Researcher: The target is a bacterial Fe2OG dioxygenase domain-containing protein: MIIVIANVLDSQEVAALRAATERLEFVDGKTTAGRYAKDVKQNLQAKPSKALEAQFEKVRTALRDNEVFRAAARPSKFARMLLSRYRSGMEYGLHVDDPYMNGNRTDLSFTLPLSDPEDYDGGGLVIDDGIEERVIRLAAGDAVLYSTSALHRVEPVTRGERMAFVGWVTSRVRDPARREVLYDLDVAASEIFATQGKTPAFDRLFKAKSNLYRMWGDD
The starting design is a 67-residue minibinder: MIRVFLYKNNIKLTYLLSKPIGRILSLEMKRKDNVYYFIVKDDDGKKYLIILTIEDGEITEYKFKEL

The predicted pose of the binder on its target:
């Protein structure tokens, strides 16, 4: 399941974060690549600093406050975050993310662009779910959320610059299929409540969803 | 499957069109103020431009065009 969330950051928040990146130092992105991803990673990333951490905290706060992100990811922790940059000729070849980062499970990944699609050519996020490829290009301040179990890549950037926050999330529900079940039950319960109010049918559905979350949820 | 959320609304782009389209394989999304532009490509290789106007969390207007 691939989830696109519009307007996680508004245009003013995006402009502020873009301006803040001008004070950051960027280094070779291979420094955080897993063993087998290193040879296919051709990008830059922001060097750790207090200024970068302040930007990461703004992104984390915006995601934690987003109702869709909370319901879809059921986040426990942010395992890691990077600020990535691709210039013309840069790409990230096909890989799967490490299952653990900084001692935390990586159950989901997100990308939150600071570039708009018109600022660059190519640079699509390609997600392979084992059936077919999906290609995603988002507006700045939007986010895409997907399972770390998927192979993925960044297509070559052929013009301009692609800059984005990339992060990894530990979910309270590690199984992506179980996350989708819980999400669909939440939507169904919300729709029934909105049209019919608190009925016995709503109470049974909400009980079932709540008890599945008790059975499948981790700390 | 690609699920798109504008605010709280799950927008099923395949159901907004006046004619059936295949599964969405490519999504480009741009926004300007309260107007959202989607360029989608389906599994038949057909491309569509979808334009949504959102007011108070609701779709108030939509347009689409096969490209």
């Amino acid at each position: 399941m691939i989830i696109v969330i519009a307007n996680v950051l508004d245009s003013q928040e995006v402009a502020a974060l873009r301006a803040a990146t001008e004070r950051l130092e960027f280094v070779d992105g291979k420094t955080t690549a897993g063993r087998y991803a290193k040879d296919v990673k051709q990008n830059l990333q922001a060097k750790p600093s207090k200024a970068l951490e302040a930007q990461f905290e703004k992104v984390r706060t915006a995601l934690r406050d987003n109702e869709v992100f909370r319901a879809a990811a059921r986040p426990s922790k942010f395992a890691r975050m990077l600020l990535s940059r691709y210039r013309s000729g840069m790409e990230y070849g096909l890989h799967v993310d490490d299952p653990y980062m900084n001692g935390n499970r990586t159950d989901l990944s997100f990308t939150l662009p600071l570039s708009d699609p018109e600022d660059y050519d190519g640079g699509g996020l390609v997600i392979d779910d084992g059936i077919e490829e999906r290609v995603i290009r988002l507006a700045a301040g939007d986010a895409v959320l997907y399972s770390t179990s998927a192979l993925h890549r960044v297509e070559p950037v052929t013009r301009g610059e692609r800059m984005a926050f990339v992060g990894w999330v530990t979910s309270r529900v590690r199984d992506p299929a179980r996350r989708e079940v819980l999400y669909d039950l939440d939507v169904a319960a919300s729709e029934i409540f909105a049209t019919q109010g608190k009925t016995p049918a709503f109470d049974r559905l909400f009980k079932a969803k709540s008890n599945l979350y008790r059975m499948w949820g981790d700390d | 499957m690609i699920r798109v959320f504008l605010y709280k609304n799950n927008i099923k782009l395949t159901y907004l069109l006046s004619k059936p389209i295949g599964r969405i394989l490519s999504l480009e999304m741009k926004r300007k103020d309260n107007v959202y532009y989607f360029i989608v490509k389906d599994d038949d290789g057909k491309k569509y431009l979808i334009i949504l106007t959102i007011e108070d969390g609701e779709i108030t207007e939509y347009k689409f065009k096969e490209l």
Where do they meet?

Modeller: The binder's first strand pairs, backbone to backbone, with the target's Ile2 to Ala6, and its second with the target's Val135 to Ala139. Hydrophobic side chains lie between them, with charged ones around the rim. All structures and changes in binding here are computed predictions, unconfirmed by measurement.

Researcher: Each trial mutates the best binder so far, the reference. What does Asn9Lys do? This loop asparagine has no lasting target contact.

Modeller: It scores above the start and becomes the reference. The lysine makes no lasting contact either, and small shifts elsewhere don't explain the gain.

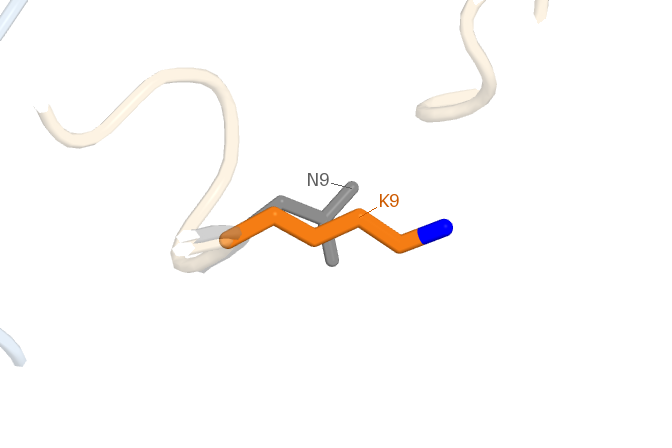
Asn9Lys, with no target residue near enough to draw; close-ups show old side chains gray, new ones orange and target residues blue. Here and below, any dashes link polar atoms that lie close in one sampled model; the text counts only contacts that most of the models share.

Researcher: What about Ile2Glu with Glu28Asn? The isoleucine lies against target Ile2, Arg134 and Ile136, while the glutamate touches target Pro117 and salt-bridges to Arg137.

Modeller: The pair scores far below the reference, with no reliable placement on the target. Putting charge in a hydrophobic patch or losing the salt bridge could each be responsible.

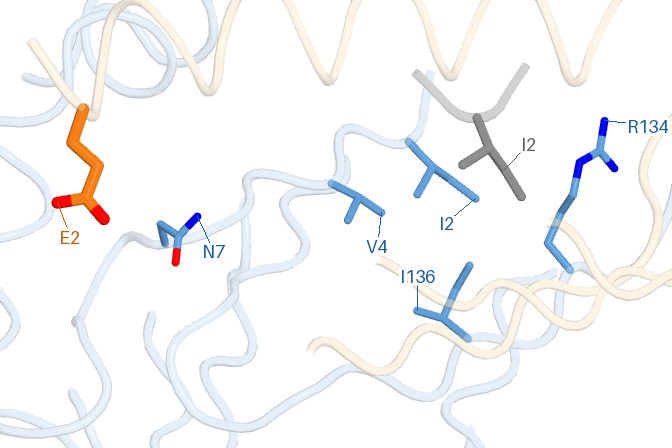
Ile2Glu, overlaid on the earlier pose, near target Ile2, Arg134 and Ile136.

Researcher: Next come Val4Trp, Lys8Asn and Arg23Asn. The valine touches target Val4; the lysine and arginine form salt bridges with target Glu67 and Glu132, respectively.

Modeller: This scores below the reference. The tryptophan also reaches target Ala6, but both salt bridges become hydrogen bonds. Weaker charge pairing may be the cost, though the tryptophan's bulk could contribute.

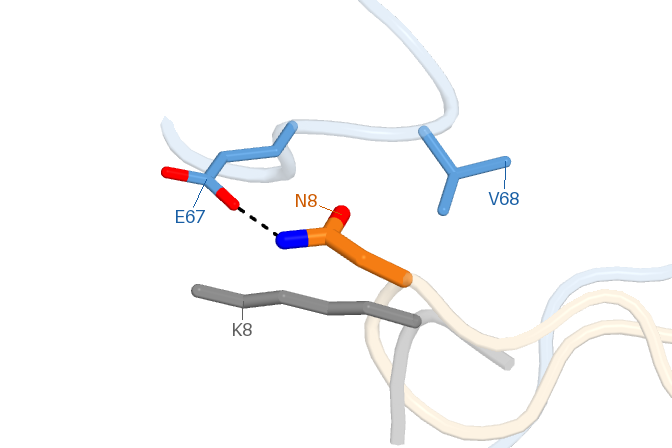
Lys8Asn beside target Glu67 and Val68.

Researcher: And Ser26Glu with Met29Thr, in the second strand? The serine grazes target Val135. The methionine touches target Val4, Ala6, Leu138 and Asp142, and pairs its backbone with Arg137 and Ala139.

Modeller: Together they score above the reference and are carried forward. The glutamate rests against target Val135. The threonine keeps the strand pairing and Leu138 contact, and adds hydrogen bonds to target Asp142 and the Ala139 backbone. A small hydroxyl side chain plausibly suits that polar spot, but either mutation could supply the gain.

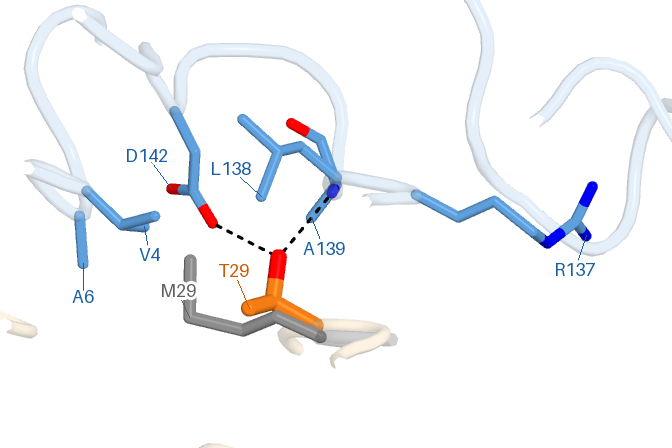
Met29Thr among target Arg137, Leu138, Ala139 and Asp142.

Researcher: What if that glutamate, against target Val135, changes through Glu26Gln?

Modeller: It scores level with the reference, so glutamate stays. Glutamine makes the same contact, suggesting that the charge is dispensable.

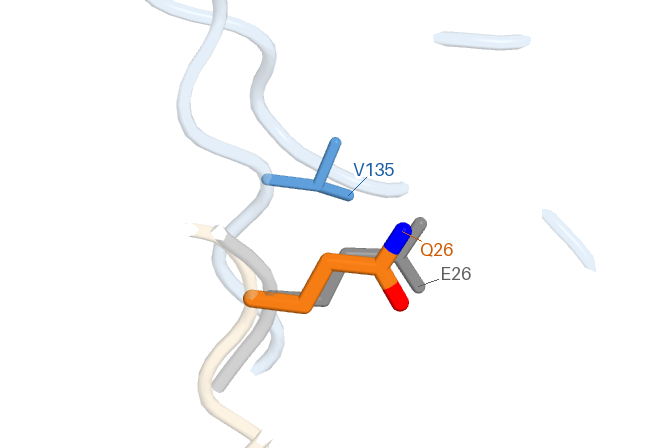
Glu26Gln beside target Val135.

Researcher: How does Leu27Ile fare? The leucine touches target Val4, and its backbone pairs with Val135 and Arg137.

Modeller: The score is about the same, and leucine stays. Isoleucine preserves the pairing and trades target Val4 for Ile136, apparently an even hydrophobic exchange.

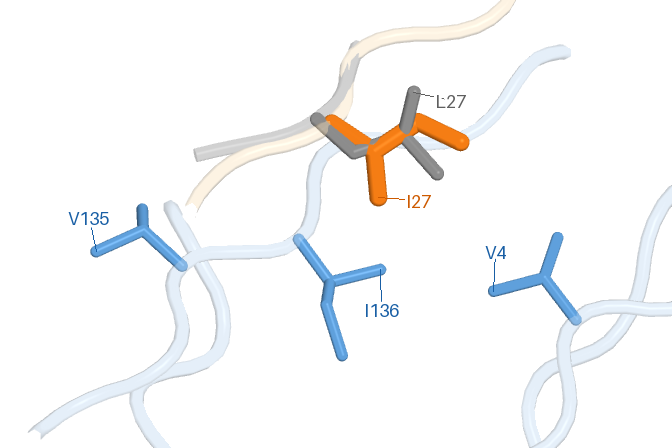
Leu27Ile near target Val4, Val135 and Ile136.

Researcher: What about Glu26Ile, again at the contact with target Val135?

Modeller: It scores far below the reference, and the binding arrangement becomes uncertain. A neighbouring valine might seem to invite isoleucine, so the contacts don't explain this. Since serine, glutamate and glutamine all fit, the position may need a polar group facing water.

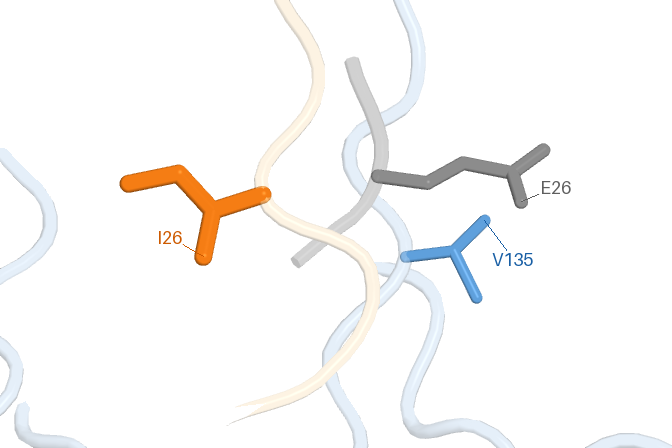
Glu26Ile, overlaid on the earlier pose, beside target Val135.

Researcher: Now Val4Ile with Thr29Trp. The valine only brushes target Val4 at this stage; the threonine hydrogen-bonds to target Arg137, Ala139 and Asp142.

Modeller: That combination scores far below the reference. The isoleucine remains marginal. The tryptophan spreads over target Val4, Ala6 and Leu138 and still bonds to Asp142, but the hydrogen bonds to Ala139 disappear. Its bulk may pry the strands apart, although the mutations aren't separated.

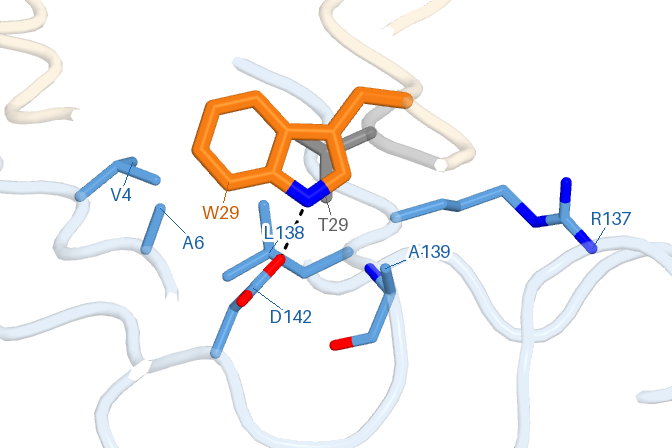
Thr29Trp among target Val4, Ala6, Leu138, Ala139 and Asp142.

Researcher: And Leu6Glu with Leu25His? The first leucine touches target Ala6; the second touches target Glu132 and Arg134 and pairs with the Val135 backbone.

Modeller: They score far below the reference, with no dependable docking. Each pairing strand gives up a hydrophobic side chain, which could weaken the interface or the binder's own fold.

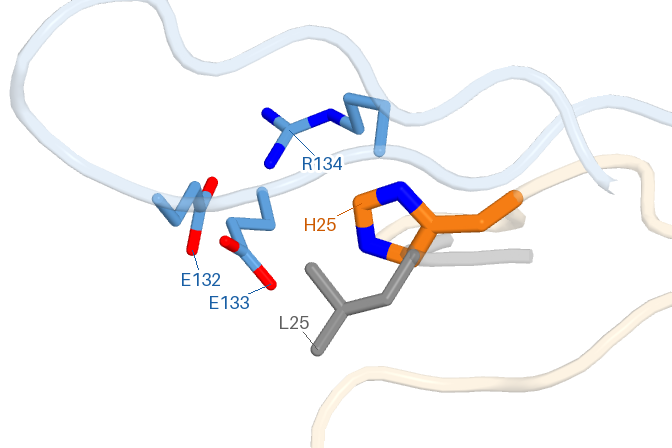
Leu25His, overlaid on the earlier pose, near target Glu132, Glu133 and Arg134.

Researcher: Take Arg3Lys, Ile24Val and Arg31Ile. Binder Arg3 touches target Met1, pairs with Ile2 and Val4, and salt-bridges to Glu180 and Asp184. Binder Ile24 skims target Arg134, and binder Arg31 hydrogen-bonds to target Asn7.

Modeller: The trio scores far below the reference and has no convincing placement. Two changes are conservative, and isoleucine cannot reproduce the side-chain hydrogen bond to target Asn7, but the cause is unresolved.

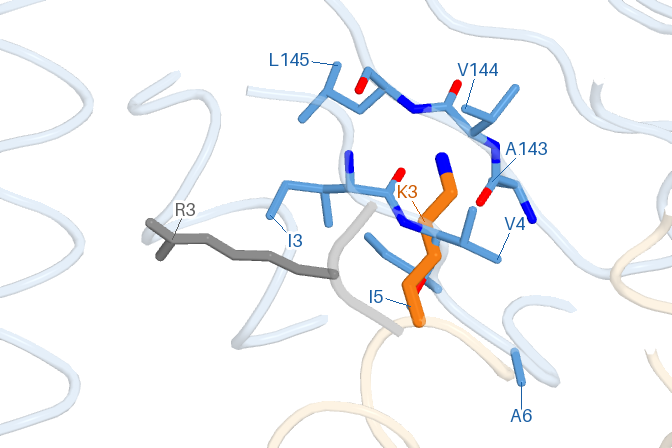
Arg3Lys, overlaid on the earlier pose, near target Ile3, Val4, Ile5 and Ala6.

Researcher: What of Arg23Met with Glu26Leu? The arginine salt-bridges to target Glu132, and the glutamate meets target Val135.

Modeller: This also scores far below the reference, leaving the complex poorly defined. That fits a polar preference at binder position 26, though methionine also removes the salt bridge.

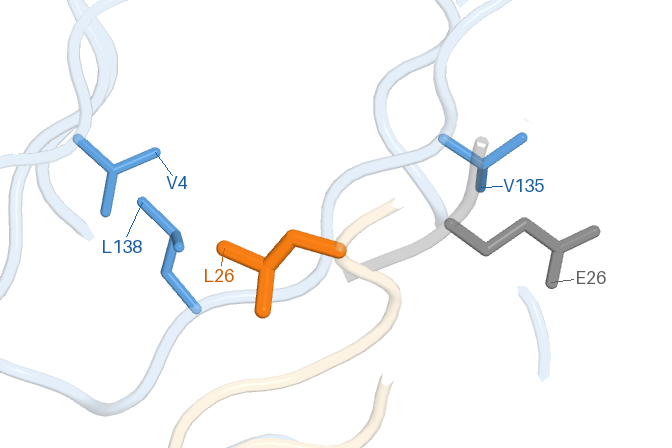
Glu26Leu, overlaid on the earlier pose, near target Val4, Val135 and Leu138.

Researcher: Consider Lys30Arg, Arg31Leu and Tyr36Leu. The lysine touches target Pro117, the arginine bonds to target Asn7, and the tyrosine lightly contacts target Ala6 and Asn7.

Modeller: The variant scores below the reference. The new arginine moves to target Glu118, and both leucines make only glancing contact. Losing the hydrogen bond to target Asn7 is a plausible cost.

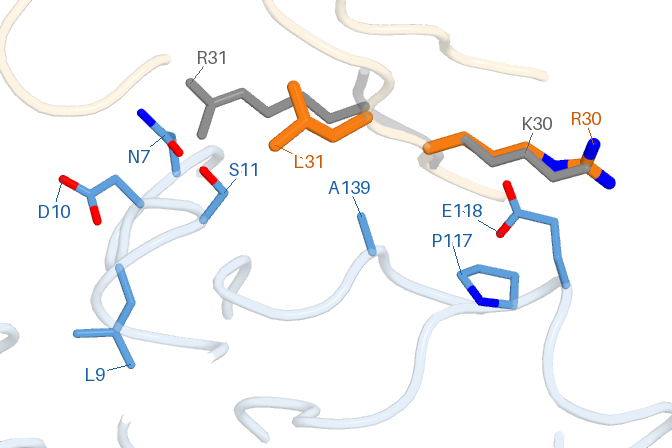
Arg31Leu and Lys30Arg near target Asn7, Pro117, Glu118 and Ala139.

Researcher: And Phe5Asn with Lys30Arg? The phenylalanine lies against target Ile3, Val68 and Tyr183 and pairs with the backbones of Val4 and Ala6. The lysine touches target Pro117.

Modeller: They score on a par with the reference and aren't kept. Asparagine retains the pairing and the Val68 contact, arginine again meets target Glu118, and binder Tyr7 and Asn10 pick up contacts. The backbone at position 5 may matter more than the ring.

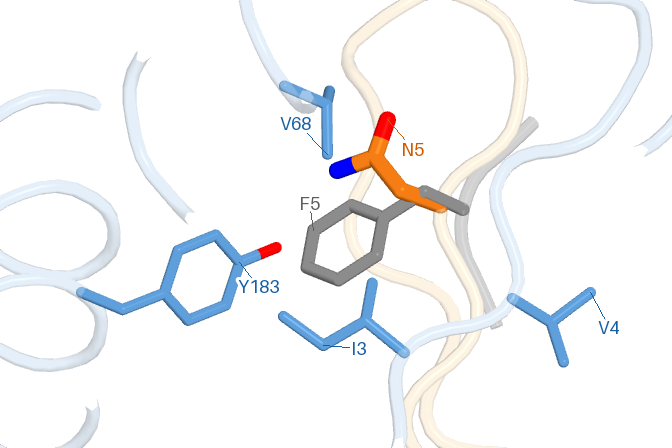
Phe5Asn near target Ile3, Val4, Val68 and Tyr183.

Researcher: What about Phe5Arg, Lys8Asp and Thr29Arg? These alter that same phenylalanine, the lysine paired with target Glu67, and the threonine bonded to target Ala139 and Asp142.

Modeller: The set scores far below the reference, and no trustworthy complex emerges. Aspartate could repel target Glu67, while the arginines bring bulk and charge into partly hydrophobic surroundings. Any of these could be responsible.

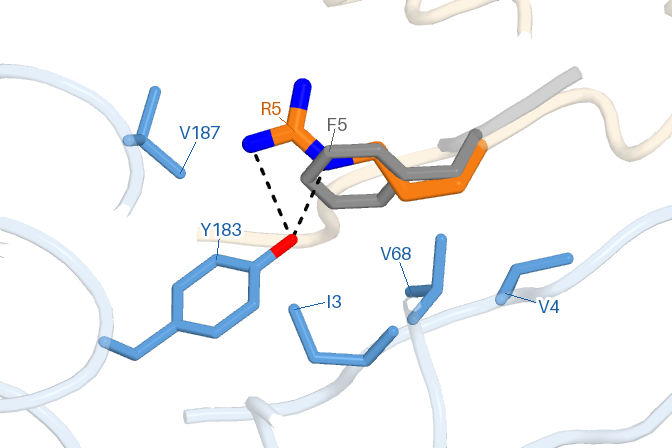
Phe5Arg near target Ile3, Val68, Tyr183 and Val187.

Researcher: How about Ile24Trp alone? This loop isoleucine hardly reaches target Arg134.

Modeller: It scores far below the reference, with the binder's position unsettled. So faint a contact doesn't explain that; the large ring may disturb the loop leading into the second strand.

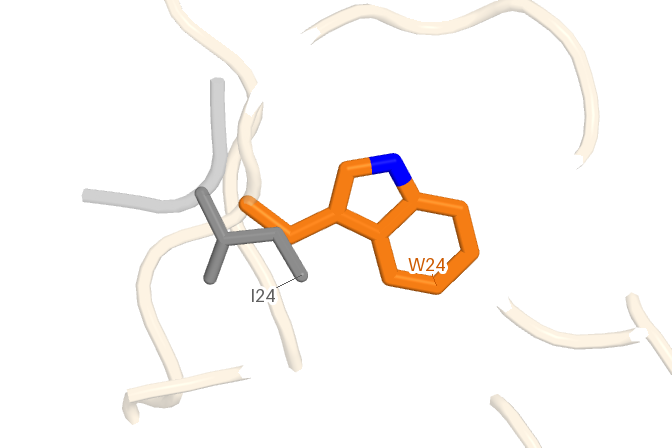
Ile24Trp, overlaid on the earlier pose, with no target residue near enough to draw.

Researcher: Next are Val4Ile, Phe5His and Lys8Tyr. The valine brushes target Val4, the phenylalanine sits against target Ile3, Val68 and Tyr183, and the lysine salt-bridges to target Glu67.

Modeller: These score far above the reference, and all are carried forward. The isoleucine now contacts target Ile2, Arg134 and Ile136, and the tyrosine meets target Asn7. The histidine touches target Ile3 and pairs with Ile2 and Val4 instead of Val4 and Ala6.

The first strand thus appears to slide by two residues, which preserves the face each side chain points from. Binder Ile2 gains target Met1 and Asp129, while binder Arg3 loses its bridge to target Glu180. The new alignment probably fits better, but no single mutation can be credited.

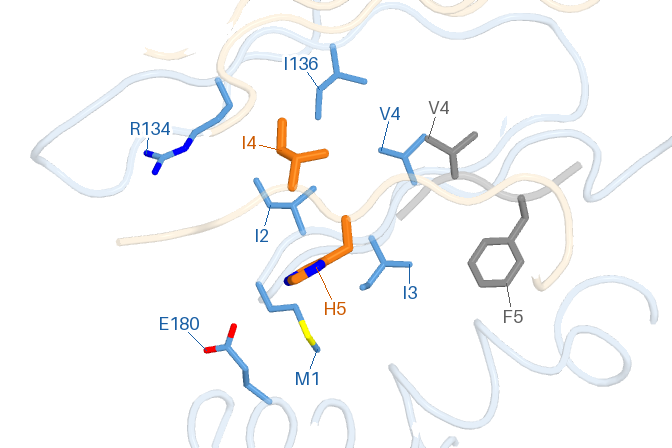
Phe5His and Val4Ile, with the old binder overlaid on the new pose, near target Ile2, Ile3, Val4, Arg134 and Ile136.

Researcher: What does Leu25Gly do? The leucine now touches target Glu132 and still pairs with the Val135 backbone.

Modeller: It scores far below the reference. The pairing survives, but the Glu132 contact goes. Glycine probably costs both side-chain packing and strand rigidity.

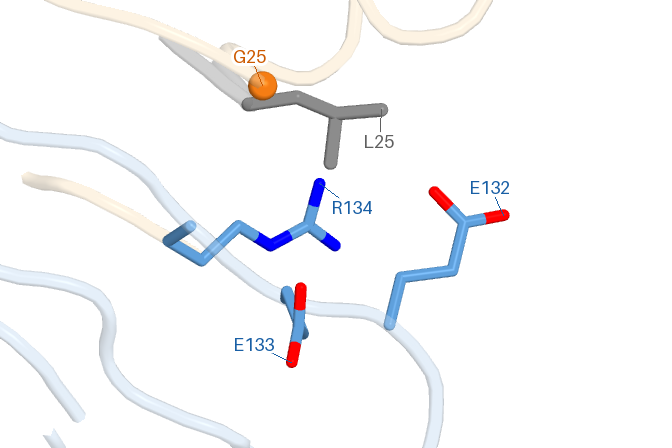
Leu25Gly near target Glu132, Glu133 and Arg134.

Researcher: And Arg3Thr with Tyr36Arg? The arginine now just pairs with the target's Ile2 backbone. The tyrosine touches target Ala6 and hydrogen-bonds to Asn7 and Asp142.

Modeller: The score is essentially unchanged, so the reference stands. Threonine makes only faint contact, while the new arginine bonds to target Asn7 and salt-bridges to Asp142. It seems to take over the tyrosine's polar role.

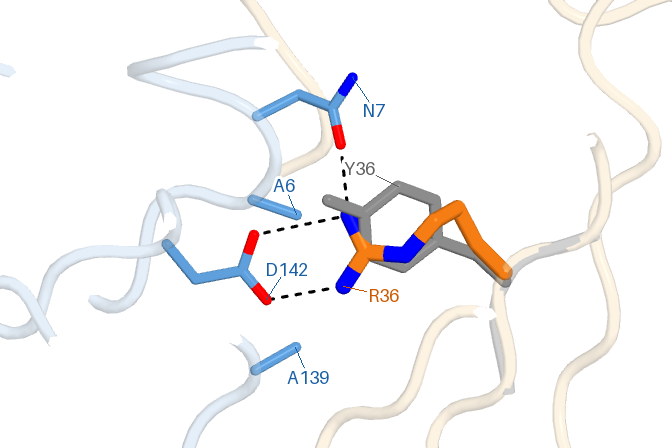
Tyr36Arg near target Ala6, Asn7, Ala139 and Asp142.

Researcher: Which design is best overall?

Modeller: The one carrying Val4Ile, Phe5His, Lys8Tyr, Asn9Lys, Ser26Glu and Met29Thr. It scores far above the start, with a confidently predicted interface: MIRIHLYYKNIKLTYLLSKPIGRILELETKRKDNVYYFIVKDDDGKKYLIILTIEDGEITEYKFKEL

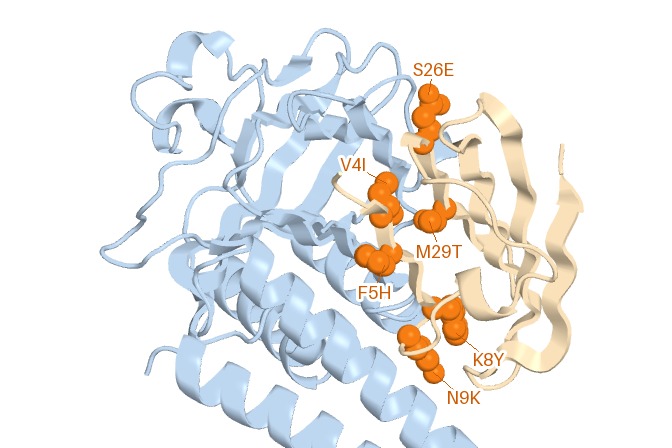
The final complex, with the target pale blue, the binder pale orange and side chains that differ from the start as orange spheres.

Researcher: What does this target want from a binder?

Modeller: The predictions favor two paired strands. In the first, binder positions 3, 5 and 7 bond to the target's Ile2 to Ala6 backbone, with Tyr7 also meeting target Val68 and Tyr183. In the second, positions 25, 27 and 29 pair with target Val135, Arg137 and Ala139.

The favored side chains are aliphatic at binder positions 2, 4, 6, 25 and 27, polar at 26, and small and hydrogen-bonding at 29. Around the rim, binder Arg23 and Glu28 complement target Glu132 and Arg137, while positions 31 and 36 offer hydrogen bonds around target Asn7 and Asp142.

The clearest things to avoid are tryptophan at binder position 24, glycine at 25 and isoleucine at 26. Combined mutations also argue, less directly, against very large residues at 29, acidic ones at 2 or 6, and stripping the rim of its polar partners.